The target is a DUF4365 domain-containing protein from Nitrospiraceae.

Target sequence: MRSHTTHPLAAYSPDPALALRREMLVTSLFKYVAEIQEIEDGYAFKFRRSELLILRIADYIVFEDQHSPQLMFVLVSEPNDGVVWLQVRGSESEKEHIRTAYMPHKMCARPPA

Starting antibody Fv, numbered sequentially along each chain: VH: QVQLQESGPGLVKPSETLSLTCTVSGFSISDYVLHWVRQAPGKGLEWLGVIAPLGTTGYNTPFTSRLTISVDTSKNQFSLKLSSVTAADTAVYYCARQDLDFLDHWGQGTLVTVSS VL: EIVLTQSPDFQSVTPKEKVTITCRASQSVINLLHWYQQKPDQSPKLLIKHASISASGIPSRFSGSGSGTDFTLTINSLEAEDAATYYCQQSNLPKWTFGQGTKLEIK

Structure prediction before any mutation:
């Protein structure tokens, strides 16, 4: 029986090495999401400004561009040392998958103090 | 504060199974990717493998047939089993926590000696 | 597999000198290269992440540079406590690898 906490996009990556890489990237990056906002065609994930986080978001986008080509990924760096966003956008059916993938996982995981 | 602590027998006989547990505090293992790394006496660091929170594992190529990494979320622990050991497996074994894509916290290490 | 080759393997150094350690990757790791310090009888400690970003609490005399295949760790004005072995590590491929290590001793 597949775990109920499995990242929903993992079903498109039957290769075990890709599944491991996706889980390592998602686990390590999305625990830093401070806020999630719904947008017209997806969701925006807020991060505090950090050179490291910007670089890791870009690395995640490079990975998903190859393995989730149906989705659009947008890195937003707000001016004046503002916050950083990762937007994940898609069709209406992908929007529901995006919500399911990231919101339950974040709600089930508590970051260290 | 974040801490990792390796535990297990310091002496293992050849051909038997080396079994170690890493107990963590200051964070939940369900939120982090966790690694095992070892270091033979006088030698460098050797990456052994990794376990992600959903149970997906990856092992360094020489160990794929002998290494098992597992997690026990109820005890906030993860474990290493290395079967069919030889003197070449004598090393200090470290558990470590991944932050982003580097290892930000390491256990103090435990020496395991494989000797008849 | 990505092989990381450090140079030199060993260096005896004088306090206050500038020390340069190199790490060469067998294929590009972009900037996904990290440096660790291991003092005698201690666990490794993260020094530099993503080629050039200092970890929290690391003295400013440590700096990193490079991208692609060629990386450098620099210690400006070496101190006695810096006697240690230094390792690079890449995270570009899921099979993480370490360099063989560079041991620094004080003359």
């Amino acid at each position: 029986m597949r775990s109920h906490t499995t990242h929903p996009l993992a079903a498109y990556s039957p290769d075990p090495a890709l599944a491991l890489r996706r889980e390592m990237l998602v686990t390590s990056l999305f625990k830093y999401v401070a806020e999630i906002q719904e947008i017209e065609d997806g969701y925006a994930f807020k991060f505090r400004r950090s050179e490291l986080l910007i670089l890791r978001i870009a690395d995640y986008i490079v990975f998903e561009d190859q393995h989730s080509p149906q989705l659009m990924f947008v890195l937003v760096s707000e001016p004046n040392d503002g916050v950083v966003w990762l937007q994940v956008r898609g069709s209406e059916s992908e929007k529901e998958h995006i919500r399911t993938a990231y919101m339950p996982h974040k709600m089930c995981a508590r970051p260290p103090a | 504060q974040v801490q990792l602590q390796e535990s297990g027998p310091g002496l293992v006989k050849p051909s038997e199974t080396l079994s170690l547990t890493c107990t963590v505090s200051g964070f939940s293992i369900s939120d982090y990717v966790l690694h095992w790394v070892r270091q033979a006496p006088g030698k460098g660091l050797e990456w052994l493998g990794v376990i992600a929170p959903l149970g997906t594992t990856g092992y360094n190529t020489p160990f794929t047939s002998r290494l098992t990494i597992s997690v026990d979320t109820s005890k906030n622990q993860f474990s290493l089993k290395l079967s069919s050991v030889t003197a070449a497996d004598t090393a200090v074994y470290y558990c470590a926590r991944q932050d982003l894509d580097f290892l930000d916290h390491w256990g103090q290490g435990t020496l395991v000696t494989v000797s008849s | 597999e990505i092989v990381l080759t450090q140079s030199p393997d060993f260096q005896s150094v004088t306090p206050k000198e500038k020390v340069t350690i190199t790490c060469r990757a067998s294929q590009s790791v972009i900037n996904l290269l990290h440096w660790y310090q291991q003092k005698p009888d201690q666990s490794p400690k993260l020094l530099i992440k993503h080629a050039s970003i200092s970890a929290s609490g690391i003295p400013s005399r440590f700096s990193g540079s490079g991208s692609g295949t060629d990386f450098t760790l620099t210690i400006n004005s070496l101190e006695a406590e810096d006697a240690a072995t230094y390792y690079c590590q890449q995270s570009n491929l899921p099979k993480w690898t370490f360099g063989q290590g560079t041991k620094l001793e004080i003359k």

All structures and binding outcomes here are computed predictions, not measurements.

## Round 1

The starting design is the first baseline. Its heavy Q98 hydrogen-bonds to target S28, and light N31 grazes target L55. Is heavy Q98E/light N31D predicted to hold the target more firmly?

Result: Yes, more firmly, and the variant becomes the baseline. Heavy E98 keeps the hydrogen bond, light D31 has no steady partner, and heavy D101 gains a salt bridge to target R21. Added negative charge may suit the target's arginines, though neither substitution can be credited alone.

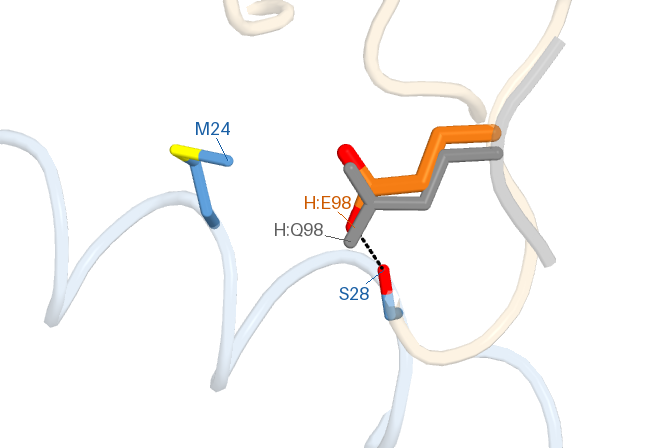
Heavy Q98E near target M24 and S28, with the old side chain gray, the new one orange and target residues blue. Throughout, dashed lines are the polar contacts of just the one model drawn; a bond that most other predictions lack is treated as absent in the text.

## Round 2

Heavy Y32 rests against target K31. How does heavy Y32D stack up against the baseline on predicted binding?

Result: Roughly level, so the baseline stays. The aspartate forms salt bridges to target K31 and R110, but heavy D99 loses its own to that lysine, and heavy R97 ends up near the like-charged target R110. These effects plausibly cancel.

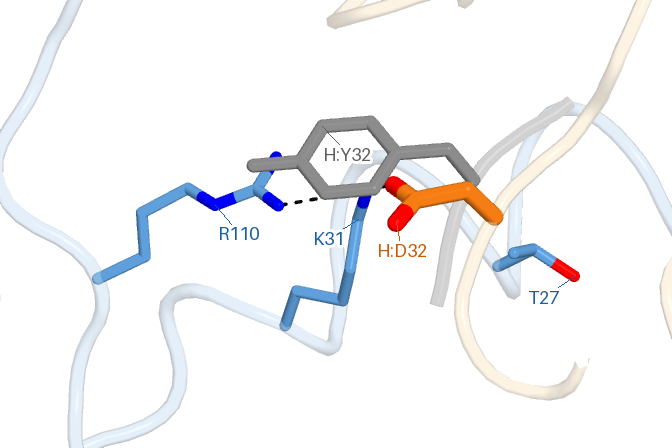
Heavy Y32D with target T27, K31 and R110.

## Round 3

Heavy V50 touches target L20 and M24, while heavy D99 pairs with target K31 and hydrogen-bonds to target Y32. Does heavy V50I/D99P make the modelled association less stable?

Result: No, stability is about the same, and neither substitution is kept. The antibody docks differently, with heavy I50 out of steady contact and the heavy P99 backbone bonding to target R48. This says little about what the original arrangement tolerates.

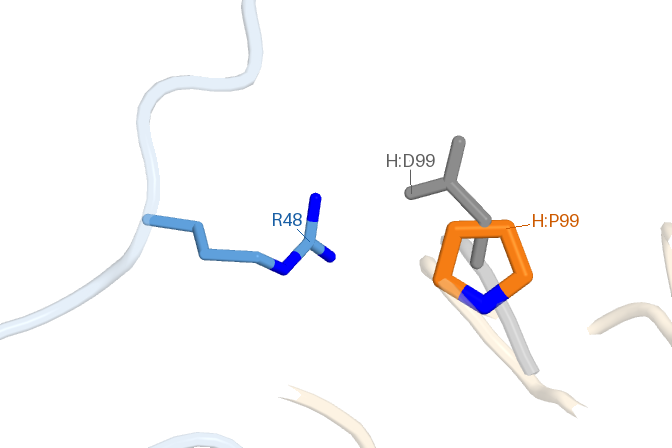
Heavy D99P near target R48, with the old binder laid onto the new pose.

## Round 4

Heavy T56 lies against target L20 and hydrogen-bonds to target E23. Is predicted binding gained or reduced with heavy T56R?

Result: Gained, and the substitution joins the baseline. The arginine runs along target A19, L20 and E23 and forms a salt bridge with the glutamate. It probably fits because its long stem covers nonpolar surface while its tip meets an opposite charge.

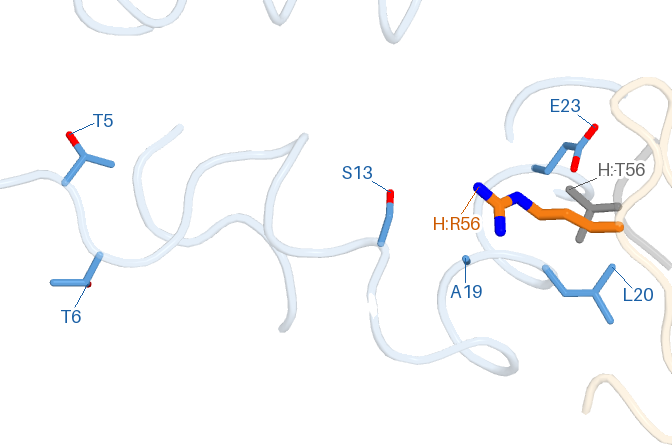
Heavy T56R with target residues including A19, L20 and E23.

## Round 5

Heavy D31 only brushes target T27 and K31, as heavy T57 does target L20. Is heavy D31E/T57Y predicted to be a poorer binder than the baseline?

Result: Yes, a poorer binder, and it is dropped. The antibody shifts, bringing the heavy E31 backbone to target R48 and heavy Y57 just within reach of target C108. Light D31 loses a salt bridge to target R56 that it has in the current baseline. That may contribute, although heavy D101 picks up the same arginine.

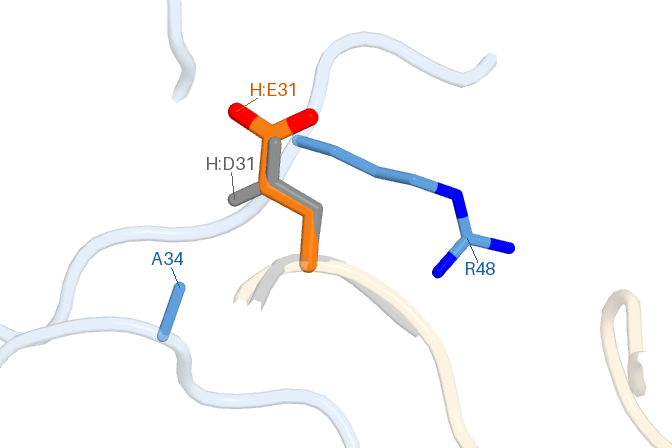
Heavy D31E near target A34 and R48, with the old binder laid onto the new pose.

## Round 6

Heavy P53 sits on target E23 and T27, and heavy L100 nestles among target S28, Y32, L52 and R56. Would heavy P53R/L100S be expected to leave the target more firmly bound?

Result: No, far less firmly, and the baseline stands. No reliable bound arrangement emerges, so new contacts cannot be read. Losing the rigid proline, the leucine's nonpolar bulk or both could be responsible.

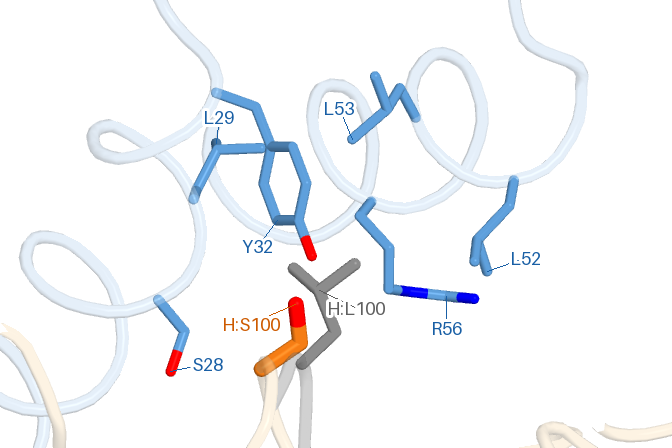
Heavy L100S, laid onto the earlier design's pose, among target residues including S28, Y32, L52 and R56.

## Round 7

Heavy L54 leans on target E23 and also makes a backbone hydrogen bond to it. How does heavy L54S compare with the baseline on computed binding?

Result: About even, and the leucine stays. Serine retains the backbone bond and replaces the packing with another hydrogen bond to target E23, apparently a fair exchange.

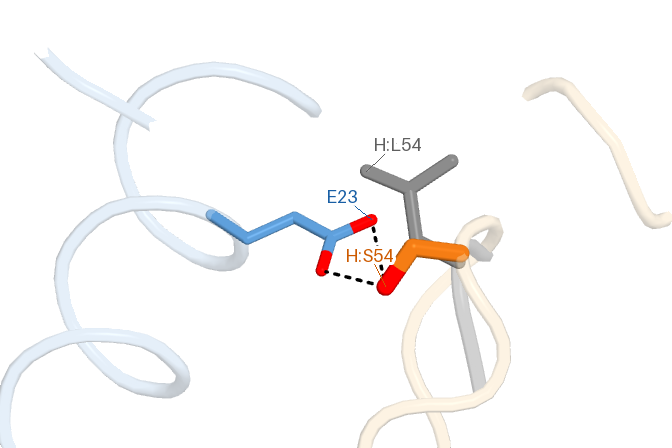
Heavy L54S beside target E23.

## Round 8

Light I53 contacts target L52, and light P94 contacts target R21. Does light I53F/P94T destabilize the predicted complex?

Result: No, it becomes more stable, and both substitutions enter the baseline. Light F53 spans target E51, L52 and L55, while light T94 reaches target L20 as well as R21. Target L52 gains contact with light K49 and loses it with heavy L100. Broader packing is a likely reason, but each substitution's share is unknown.

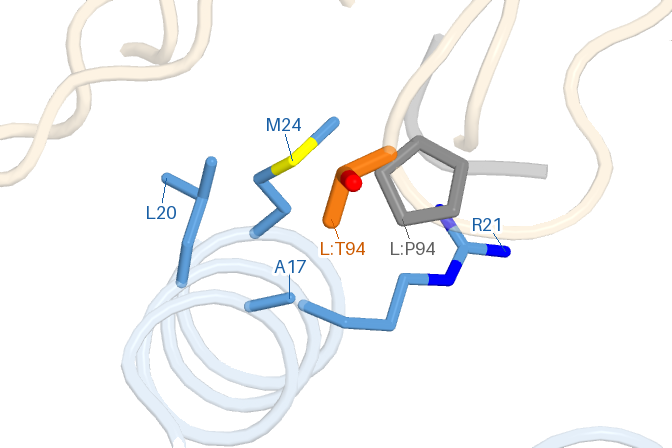
Light P94T with target A17, L20, R21 and M24.

## Round 9

Heavy D31 now makes a backbone hydrogen bond to target K31. Heavy L100 makes one to target S28 and fits among target S28, L29, Y32 and R56. Does modelled binding rise or fall with heavy D31Y/L100V?

Result: It falls, and the pair is discarded. Heavy Y31 lies against target C108 and A109, while heavy V100 touches only target S28 and R56. Valine may be too short for this pocket, though the loss of both backbone bonds could also matter.

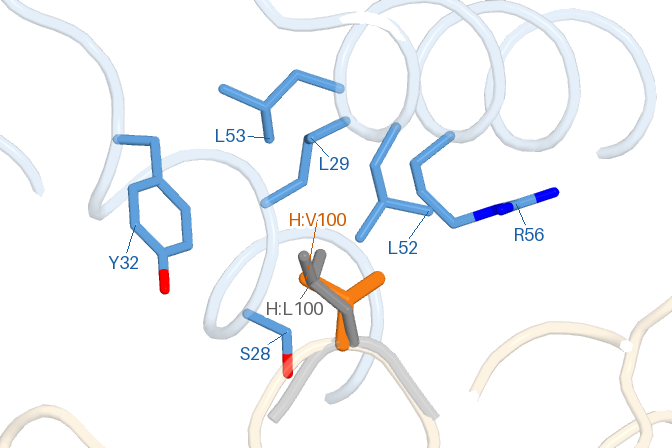
Heavy L100V among target residues including S28, L29, Y32 and R56.

## Round 10

Light N92 has no consistent contact with the target. Is the light N92Y variant expected to bind more poorly than the baseline?

Result: No, it is an equivalent binder and is not adopted. Tyrosine finds no lasting partner either, which probably explains the tie.

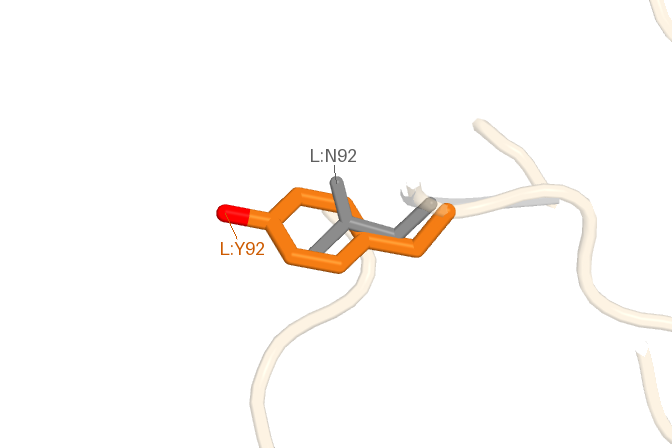
Light N92Y, with no target residue close enough to draw.

## Round 11

Heavy T57 skims target L20, and light F53 covers target E51, L52 and L55. Does heavy T57N/light F53Y tighten the predicted hold on the target?

Result: No, the hold is about as firm, and the baseline remains. Heavy N57 is still peripheral. Light Y53 keeps both leucine contacts and hydrogen-bonds to target E51, while heavy L100 loses its backbone bond to target S28. Either aromatic ring seems able to cover the leucines.

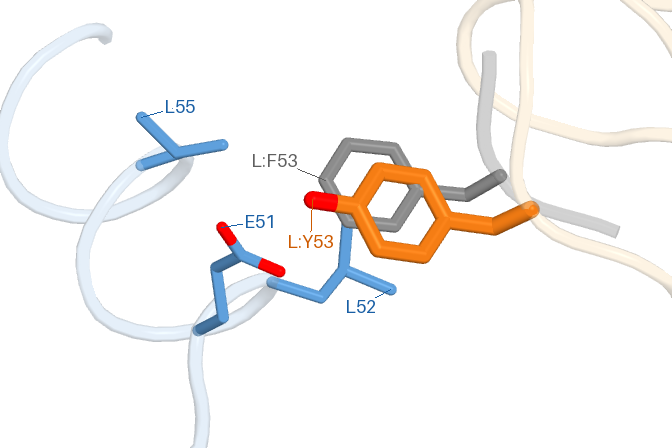
Light F53Y with target E51, L52 and L55.

## Round 12

Heavy L54 still meets target E23 through packing and a backbone hydrogen bond. Where does heavy L54S stand on predicted binding now that the baseline includes light I53F/P94T?

Result: Roughly level again, and it is not kept. Serine once more preserves the backbone bond and adds a second hydrogen bond to target E23, suggesting that leucine's bulk is dispensable here.

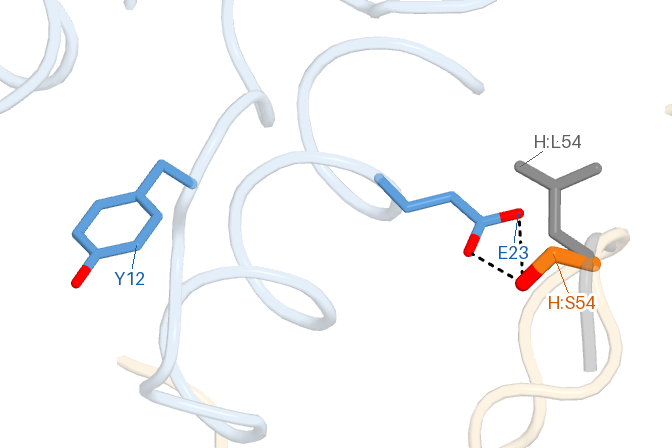
Heavy L54S with target Y12 and E23.

## Round 13

Heavy D101 forms a salt bridge with target R21 but also sits near the like-charged target D59. Does heavy D101G make the computed association less stable?

Result: No, stability is about the same, and the aspartate stays. Glycine makes no steady contact, so an attraction and a repulsion disappear together and may offset each other. Nearby contacts also reshuffle: light L32 gains target R56, for example, while light W96 loses target M24.

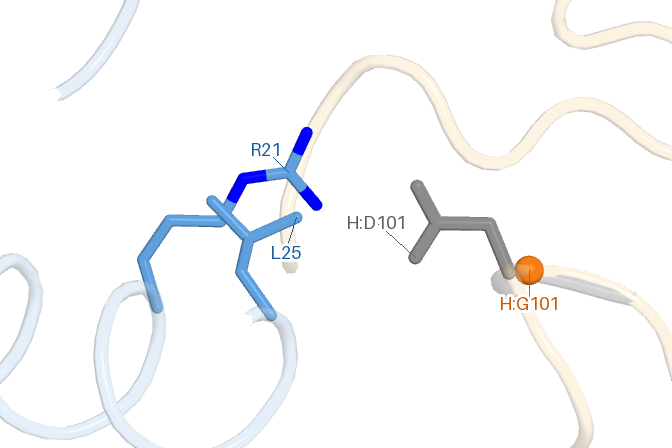
Heavy D101G with target R21 and L25.

## Round 14

Heavy L100 occupies the pocket of target S28, L29, Y32 and R56, and light D31 forms a salt bridge with that arginine. Is predicted binding gained or reduced with heavy L100F/light D31L?

Result: Reduced, so the baseline holds. Heavy F100 keeps the leucine's contacts and adds target L53, whereas light L31 has no stable partner. The lost salt bridge is a plausible cause, even with heavy D101 now pairing with target R56, but a cost from the larger ring cannot be excluded.

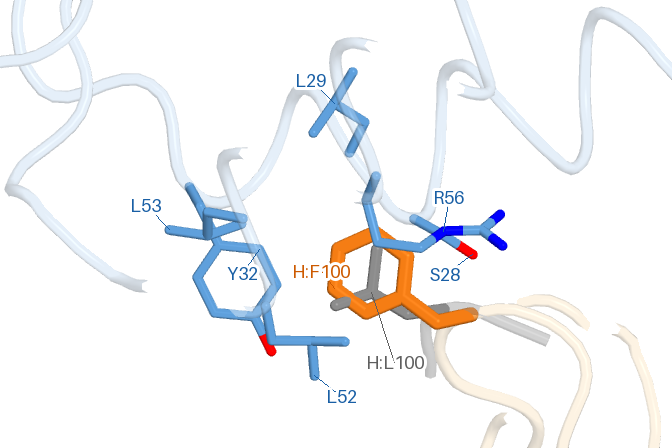
Heavy L100F among target S28, L29, Y32, L52, L53 and R56.

## Round 15

Heavy A52 tucks against target E23, and heavy L100 sits in its pocket, bonded to target S28. Is heavy A52Y/L100F a poorer predicted binder than the baseline?

Result: Yes, far poorer, and it is set aside. The binding orientation changes: heavy Y52 meets target K31, and heavy F100 touches target Y32, L52, L53 and R56 without the backbone bond. Since the same phenylalanine leaves the orientation intact in round 14, crowding by the tyrosine is a reasonable suspect.

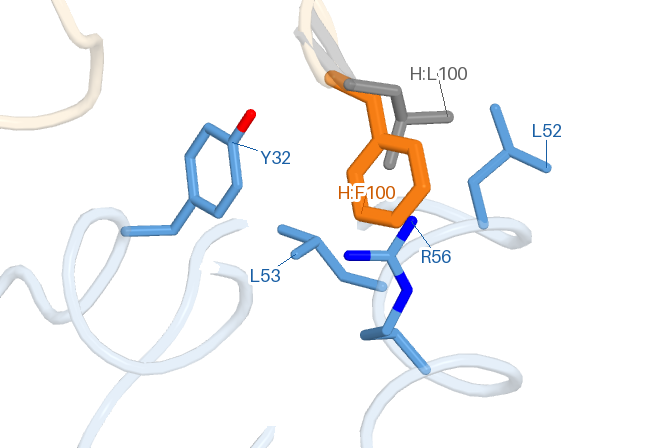
Heavy L100F near target Y32, L52, L53 and R56, with the old binder laid onto the new pose.

## Round 16

Heavy A52 touches target E23, while light F53 lies across target E51, L52 and L55. Is the target expected to be bound more firmly with heavy A52I/light F53L?

Result: No, less firmly, and neither substitution is retained. Heavy I52 adds target M24, but heavy P53 and L54 lose their hold on target E23. Light L53 falls short of target L55. Either a crowded heavy loop or reduced light-chain coverage could explain the decline.

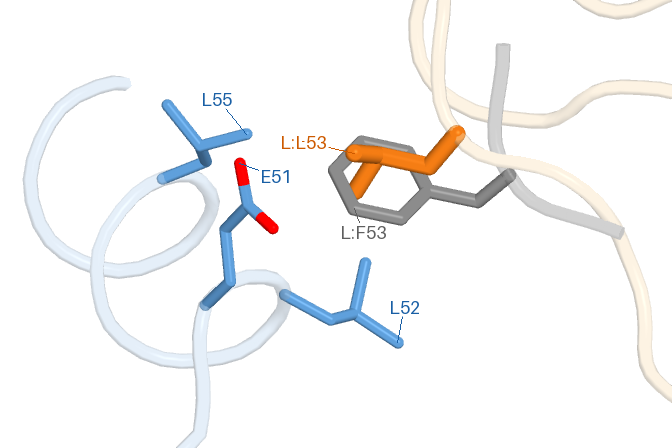
Light F53L with target E51, L52 and L55.

## Round 17

Light T94 rests on target L20 and R21. How does light T94W stack up against the baseline on modelled binding?

Result: Roughly level, so threonine remains. Tryptophan keeps both contacts and extends to target A17. There appears to be room for a large side chain, but the extra contact brings no clear benefit.

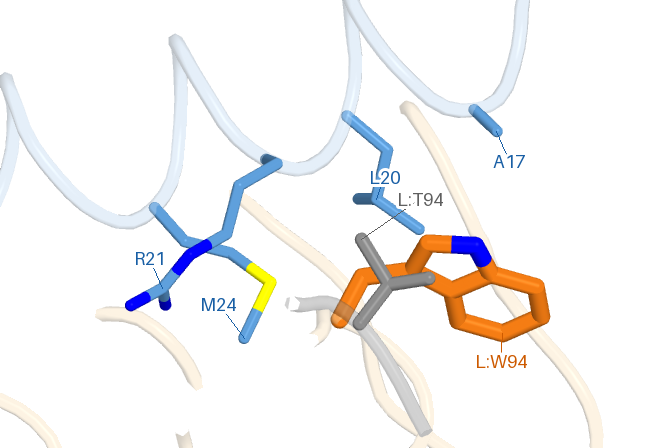
Light T94W with target A17, L20, R21 and M24.

## Round 18

Heavy D31 and L54 make backbone hydrogen bonds to target K31 and E23, respectively. Does heavy D31G/L54F make the predicted association less stable?

Result: No, stability is much the same, and the baseline is unchanged. Both bonds survive, and heavy F54 touches target H105 as well as E23. These positions may contribute mainly through their backbones.

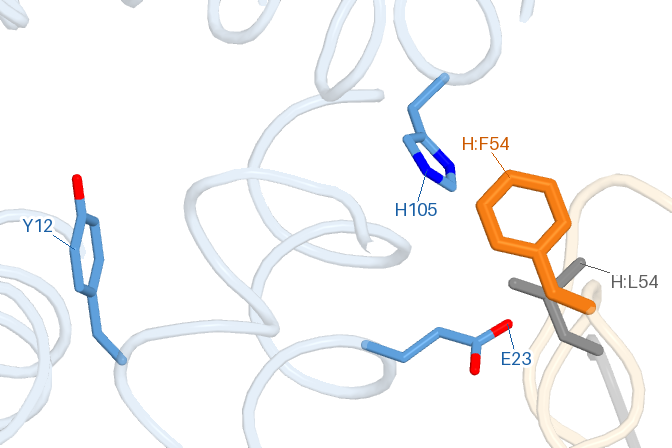
Heavy L54F with target Y12, E23 and H105.

## The final design

The best design comes from round 8 and carries heavy T56R/Q98E and light N31D/I53F/P94T. It is predicted to bind far better than the start.

Final sequence: VH: QVQLQESGPGLVKPSETLSLTCTVSGFSISDYVLHWVRQAPGKGLEWLGVIAPLGRTGYNTPFTSRLTISVDTSKNQFSLKLSSVTAADTAVYYCAREDLDFLDHWGQGTLVTVSS VL: EIVLTQSPDFQSVTPKEKVTITCRASQSVIDLLHWYQQKPDQSPKLLIKHASFSASGIPSRFSGSGSGTDFTLTINSLEAEDAATYYCQQSNLTKWTFGQGTKLEIK

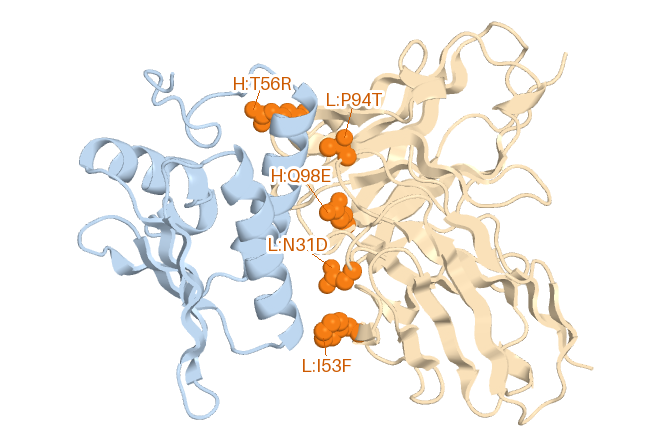
The final complex, with the target pale blue, the binder pale orange and side chains that differ from the start as orange spheres.

## What does this target want from a binder?

The predictions favor nonpolar coverage of the target's helices, with complementary charges alongside. The clearest case is arginine at heavy 56, the only gain traced to one substitution, which covers target A19 and L20 and pairs with target E23. Aspartate at light 31, facing target R56, is favored together with glutamate at heavy 98.

For packing, they favor leucine at heavy 100, against target L29 and Y32, and phenylalanine or tyrosine at light 53, over target L52 and L55. Small heavy A52 and rigid heavy P53 suit the surface around target E23, and threonine or tryptophan serves at light 94. Heavy V33 and light W96 on target M24, and light K49 and H50 on target L52, also line the interface but are untested.

The predictions argue against enlarging heavy A52, replacing heavy P53 or L100, or removing the charge of light D31, although all these warnings come from paired substitutions. They show little to gain from the changes tried at heavy 54 and light 92, or from new salt bridges that displace an existing one.